# A nanobody against a cold shock domain

A tryptophan sits on a β-strand of the target, a cold shock domain-containing protein from a Caldilineaceae bacterium. Together with a tyrosine and two phenylalanines it forms an aromatic patch, bordered by a loop carrying prolines and an arginine. The binder is a nanobody (VHH) of 112 residues.

Target sequence: MSKPKLQDQTLFCSRCGISFVWSVQEQDADGAAEGNTTPRFCPGCRYLLPGENRERGLVKWYNVRKRYGFITRAEGADLFVHGSALSKASRLHPGDLVEFDVEADPRGPTARSVKILVQADKSVT

Starting binder: EVQLVESGGGLVQAGGSLRLSCVASGISIGDSPNAWYRQPPGNERDWVATIVEEFTAYADSVKGRFTVSRDNAKNTLYLQMNSLEPEDTATYYCWDNDAEIWGQGTLVTVSS

Structure prediction before any mutation:
Amino acid sequence: MSKPKLQDQTLFCSRCGISFVWSVQEQDADGAAEGNTTPRFCPGCRYLLPGENRERGLVKWYNVRKRYGFITRAEGADLFVHGSALSKASRLHPGDLVEFDVEADPRGPTARSVKILVQADKSVT
Amino acid sequence: EVQLVESGGGLVQAGGSLRLSCVASGISIGDSPNAWYRQPPGNERDWVATIVEEFTAYADSVKGRFTVSRDNAKNTLYLQMNSLEPEDTATYYCWDNDAEIWGQGTLVTVSS
């Protein structure tokens, strides 16, 4: 029963900069004593983030004829995406908000299991 | 019969520049996504940059210092490396997506 004593901690959100409390109850549930990482985002920003192991980004461009393009992320390198990673859509548009997994690929880091969360405004399809 | 051959590696002092070339034969690189990778001594092969059509992406560690480009008339992929640091020391490889082949590599050594 030799666990470190937990105390409420004040952390700063990496996205918006606001301070927030990481309570003892949250730390215990998060497994902080077992070496899990501290939260990077405040509760508000966590609501806007994707589920576990998923990322979000904006489509930078997409070549419909060749079925590939790039996605820009808040952190990390731009991601390659091929149309085969799309589940329901036949294409992407610049500015689409998407959610995806990231995998290593000889073409560089690549998006998989891409879902469109919000379509960009467009004048033509 | 299909191959990629890298060249342009060598010894350079920190802060210097090198331009690597990757000449393709038996295929046209202009029809394929291409990438540069590097393998530091004793480490795994790391992605450096990708070019698809006229669009490029870079690893965070090289962004702003390295530029990937292609000359389709010469069937050649380039990597311009500026502001080199000792951590850039590695064997650099080019890769072609459609042929799924690697080049033989060219060694870049950056001295402090």

Every structure and outcome here is computed, and none is measured. Numbering runs sequentially along each chain and follows no antibody scheme.

In the starting model, the binder's CDR2 lies across the target's W61, Y68, F70 and F80. Framework residues Y37 and W47, with W95 in CDR3, meet the target loop running from D105 to P109. Each round mutates the running best, initially the starting binder, and is compared with it. Mutations always refer to the binder.

## CDR3 and the core of CDR2

Problem 1. Would ordering N97Q, in CDR3, give me a better binder than I have now?

Solution. No, the prediction is a worse binder. N97 rests against the target's R107, whereas the glutamine variant cannot be placed on the target with confidence. The amide is kept but the side chain is longer, so the extra reach may fit poorly beside the arginine.

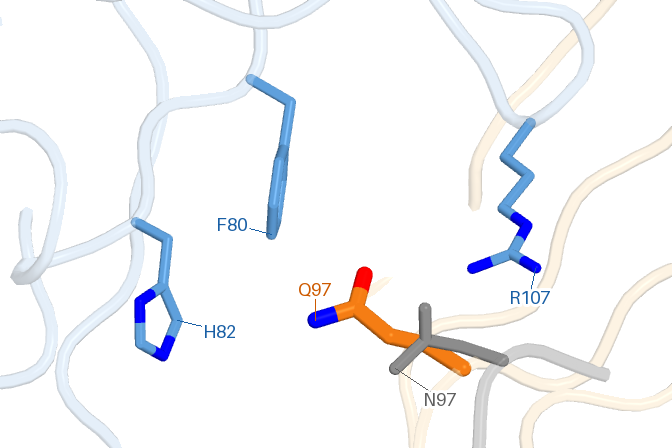
N97Q near the target's F80, H82 and R107, with the old side chain gray, the new one orange and target residues blue. Dashes in these pictures mark polar contacts in a single prediction; the text follows the consensus of the predictions, so the two can differ.

Problem 2. With A57F+N97T, in CDR2 and CDR3, does the binder become less sticky toward the target?

Solution. Yes, it is predicted to be less sticky. Beforehand, A57 touches the target's F70 and N97 touches R107; afterward, no reliable binding arrangement emerges. A large ring could crowd the first site, or a branched threonine could disturb the second, but this round cannot separate them.

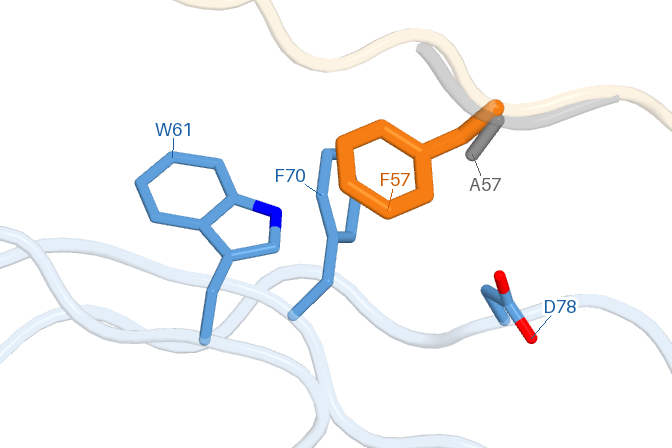
A57F near the target's W61, F70 and D78, with the variant laid onto the earlier design's pose.

Problem 3. Does F55V, in CDR2, undermine what the running best already does well?

Solution. Yes, the model says it undermines it. The binder's F55 lies against the target's W61 and F70, and with valine the placement becomes uncertain. Valine is still hydrophobic, but probably too small to cover those rings.

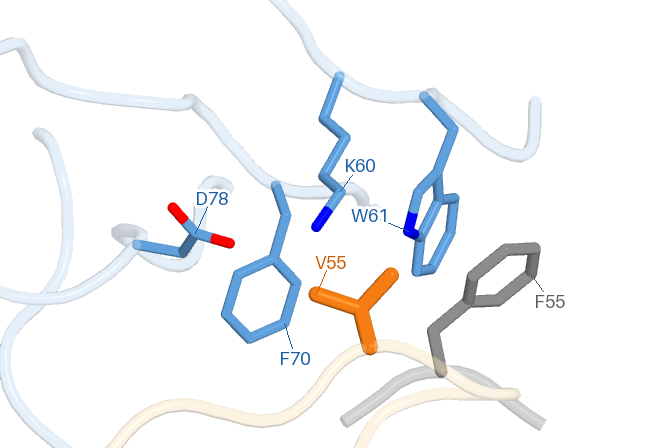
F55V beside the target's K60, W61, F70 and D78.

Problem 4. Can you say whether T50Y, in CDR2, raises binding?

Solution. It doesn't; it lowers predicted binding. T50 nestles against the target's R107 and hydrogen-bonds to its backbone, while the tyrosine variant yields no dependable model of the complex. Tyrosine also has a hydroxyl, but at the far end of a ring that likely has no room here.

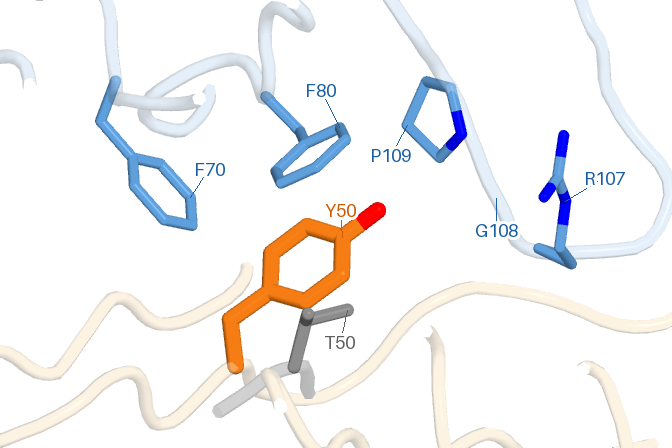
T50Y among the target's F70, F80, R107, G108 and P109.

## CDR1 and its CDR2 neighbors

Problem 5. Would ordering P33V, in CDR1, give me a better binder?

Solution. Yes, a better binder is predicted. V33 keeps proline's contacts with the target's Y68 and R107 and adds F80, which the binder's V52 stops touching. The backbone of binder D31 also gains a hydrogen bond to the target's K66. Valine plausibly fills this nonpolar spot while freeing the loop from proline's constraint. P33V joins the running best.

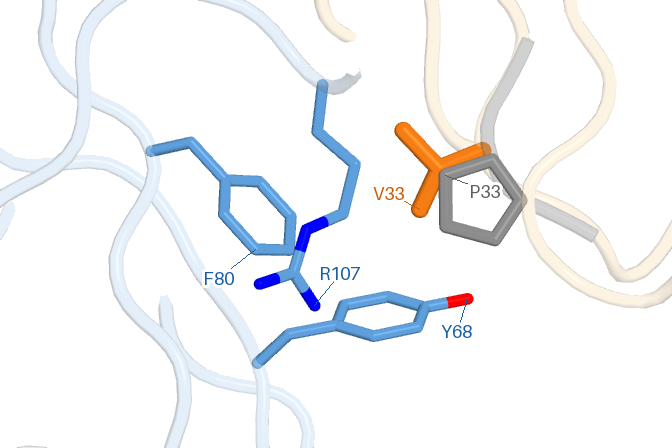
P33V beside the target's Y68, F80 and R107.

Problem 6. With S32R+E53I, in CDR1 and CDR2, does the binder become less sticky?

Solution. Yes, far less sticky in the prediction. In the running best, S32 has no lasting contact with the target, while E53 leans on the target's W61 and hydrogen-bonds to N63. The variant has no trustworthy placement. Isoleucine cannot make that side-chain bond, and both mutations make the binder more positive near the target's K66. Either could be responsible.

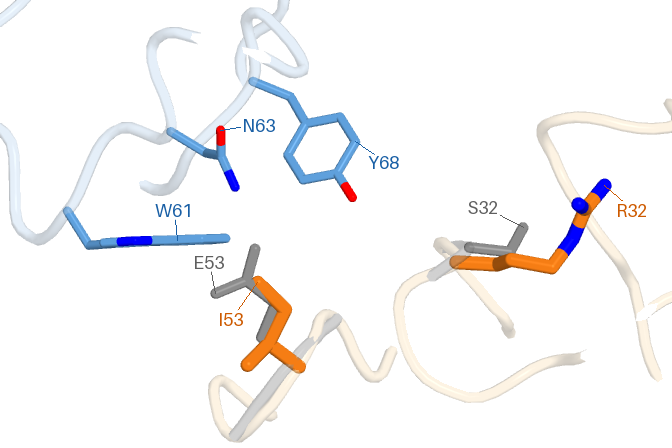
S32R+E53I with the target's W61, N63 and Y68, the variant laid onto the earlier design's pose.

Problem 7. Does A57M, in CDR2, undermine what the running best does well?

Solution. Yes, it is expected to undermine it. Methionine keeps alanine's contact with the target's F70 and reaches F80, but the binder's W47 loses the target's A77. The longer side chain may win its new contact by nudging the rest of the interface out of place.

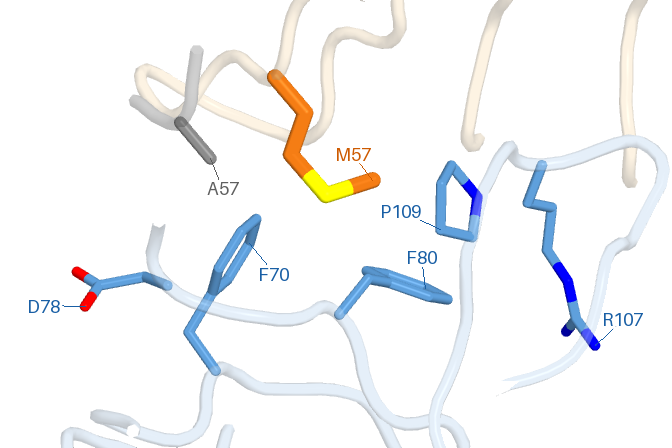
A57M near the target's F70, D78, F80, R107 and P109.

## The arginine loop and the edge of the aromatic patch

Problem 8. Does N97D, in CDR3, raise binding?

Solution. It does, as modelled. Aspartate stays against the target's R107 and adds a salt bridge to it, while the binder's framework D60 picks up the target's G76. Aspartate has nearly the shape of asparagine, so it probably supplies a complementary charge without the extra length of glutamine. N97D is carried forward alongside P33V.

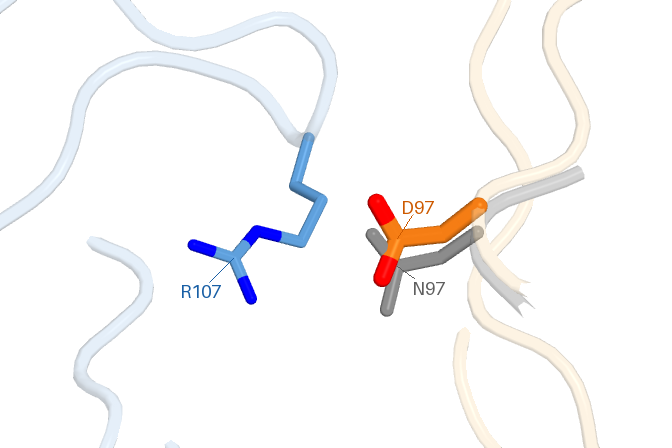
N97D beside the target's R107.

Problem 9. Would ordering A57G, in CDR2, give me a better binder?

Solution. No, the prediction is a far worse binder. Alanine sits against the target's F70, which glycine only grazes. The binder's V52 also loses F70, and its E53 loses the target's W61. Removing the methyl group likely leaves a gap and loosens CDR2, which would explain why the effect spreads.

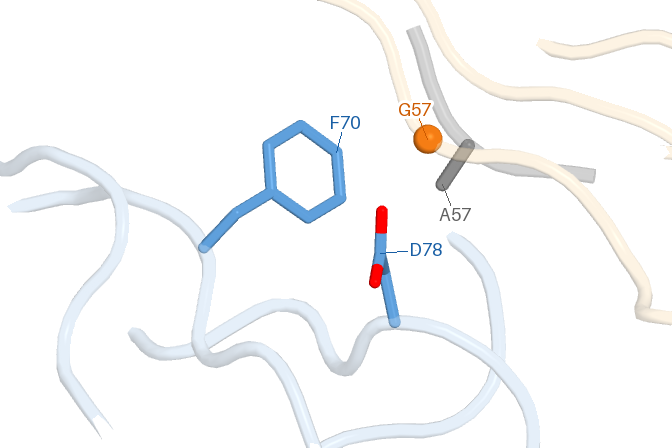
A57G beside the target's F70 and D78.

Problem 10. With F55L, in CDR2, does the binder become less sticky?

Solution. Yes, it is computed to be less sticky. Leucine touches the target's W61 and F70 just as phenylalanine does, so the contacts alone do not explain the drop. Taken with F55V, the result suggests that a broad, flat ring suits these aromatic partners better than a branched aliphatic side chain.

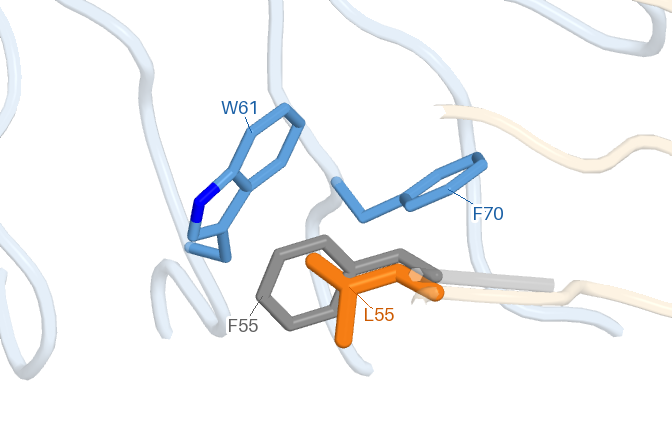
F55L against the target's W61 and F70.

Problem 11. Does T56G, in CDR2, undermine what the running best does well?

Solution. No, it is predicted to build on it. T56 only brushes the target's K60 and D78, and glycine makes no steady contact. The gains appear nearby, where the binder's T50, V52 and E53 settle against the target's R107, F80 and Y68, respectively. Glycine's backbone freedom may let CDR2 seat better, at a position that contributes little packing itself. T56G enters the running best.

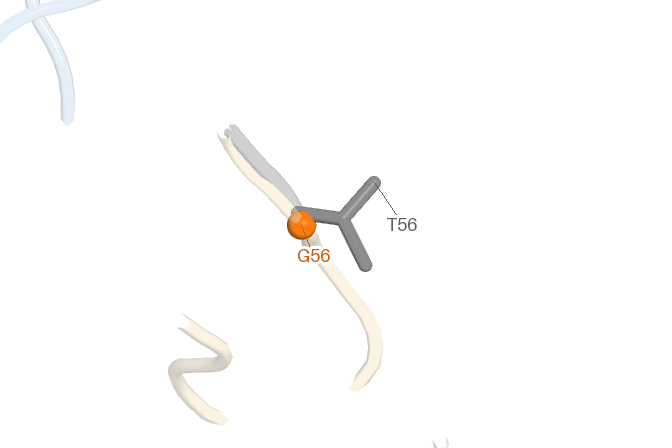
T56G, with no target residue close enough to be drawn.

Problem 12. Can you say whether W95Y, in CDR3, raises binding?

Solution. It doesn't; predicted binding is about flat. Both tryptophan and tyrosine lie against the target's P106. Proline rings pack well on aromatic faces, and either face seems sufficient here. The running best keeps W95.

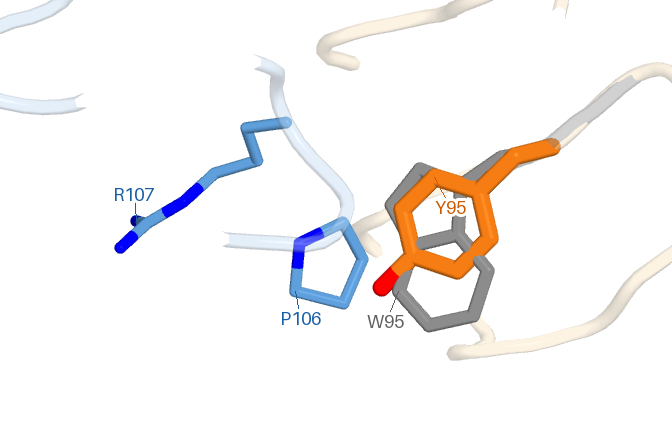
W95Y near the target's P106 and R107.

## CDR2 across the aromatic patch

Problem 13. Would ordering A57M, now with N97D and T56G in place, give me a better binder?

Solution. No, a worse binder is predicted. Where alanine meets only the target's F70, methionine also reaches L79, F80 and G108. However, binder W47 loses the target's A77, V52 loses W61, and D60 loses G76. As in round 7, the extra bulk appears to come at its neighbors' expense.

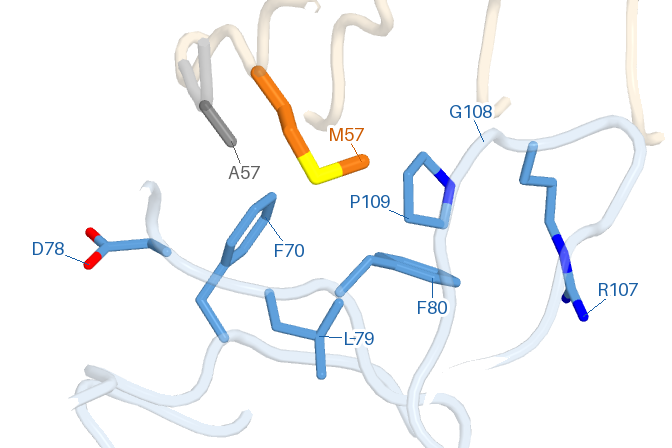
A57M among the target's F70, D78, L79, F80, R107, G108 and P109.

Problem 14. With V52A+A57M, both in CDR2, does the binder become less sticky?

Solution. No, it is predicted to become stickier. A52 keeps valine's contacts with the target's W61, Y68 and F70 but gives up F80. M57 extends beyond F70 to D78, L79, F80 and G108. The binder's E53 stops packing against the target's Y68 and gains a salt bridge with K66.

This variant differs from that of round 13 only by V52A, so the smaller residue helps when M57 is present, probably by making room for it around F70 and F80. V52A is not tested alone, leaving methionine's own share unknown. Both mutations are carried forward.

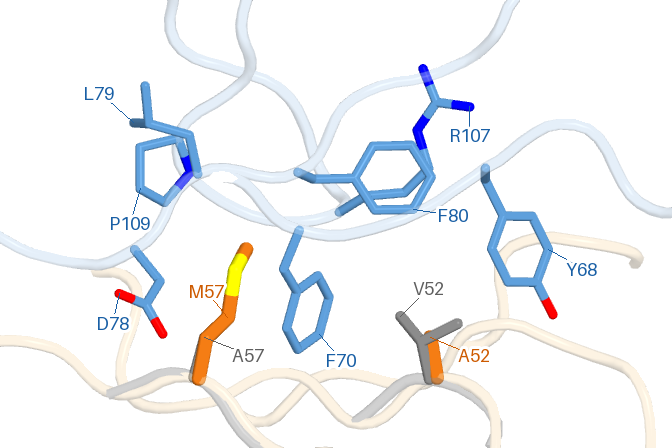
V52A+A57M near the target's Y68, F70, D78, L79, F80, R107 and P109.

Problem 15. Does F55P+Y58L, both in CDR2, undermine what the running best does well?

Solution. Yes, the model says it undermines it severely. F55 covers the target's W61 and F70, and Y58 just skims A77; with both replaced, the binder cannot be confidently positioned. Losing the ring at 55 fits the earlier rounds, and proline may also distort the backbone, but a contribution from Y58L cannot be excluded.

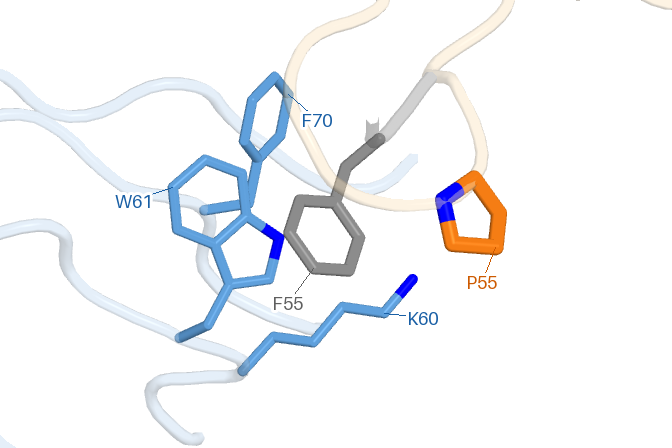
F55P beside the target's K60, W61 and F70.

Problem 16. Does A52S, in CDR2, raise binding?

Solution. It doesn't; it lowers predicted binding sharply. Serine stays against the target's Y68 and F70 and adds a hydrogen bond to Y68, but loses alanine's contact with W61. Burying a hydroxyl among aromatic rings likely costs more in lost hydration than the new bond repays.

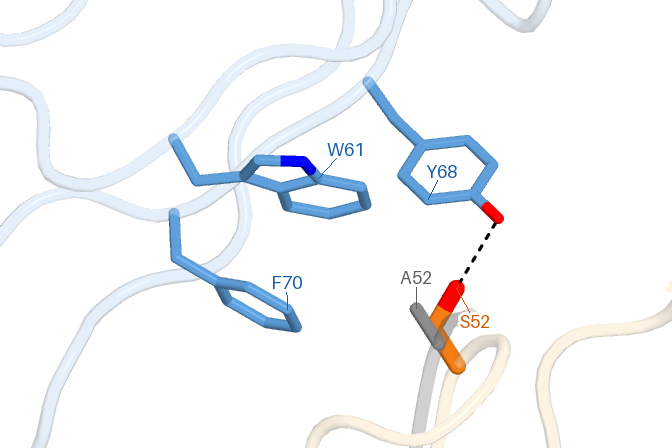
A52S among the target's W61, Y68 and F70.

## The whole interface

The best design overall is that of round 14, carrying P33V+V52A+T56G+A57M+N97D. It is predicted to be far better than the starting binder, and its interface is modelled with confidence.

Final binder: EVQLVESGGGLVQAGGSLRLSCVASGISIGDSVNAWYRQPPGNERDWVATIAEEFGMYADSVKGRFTVSRDNAKNTLYLQMNSLEPEDTATYYCWDDDAEIWGQGTLVTVSS

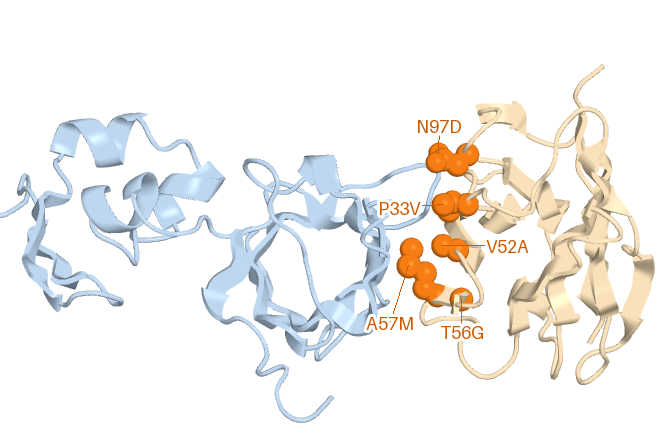
The whole final complex, with the target pale blue, the binder pale orange and the side chains that differ from the start as orange spheres.

On the target's aromatic patch, the predictions favor nonpolar side chains sized to fit together: valine at binder position 33 against Y68 and F80, phenylalanine at 55 against W61 and F70, and a small alanine at 52 paired with methionine at 57. Glycine is favored at 56, where the side chain contributes little contact.

Around the patch, they favor acidic partners for the target's basic residues. The binder's D97 pairs with R107, while D31 and E53 pair with K66, and E53 also hydrogen-bonds to N63 and Y68. Along the target's loop, binder T50 bonds to the backbone of R107, and either tryptophan or tyrosine at 95 serves against P106. Framework Y37 and W47 also hold this loop, though neither is varied.

The predictions disfavor glutamine at 97, tyrosine at 50, serine at 52, smaller aliphatic residues at 55, glycine at 57, and methionine at 57 while valine remains at 52. They reward a new contact when its chemistry suits the site and the neighboring residues can accommodate it.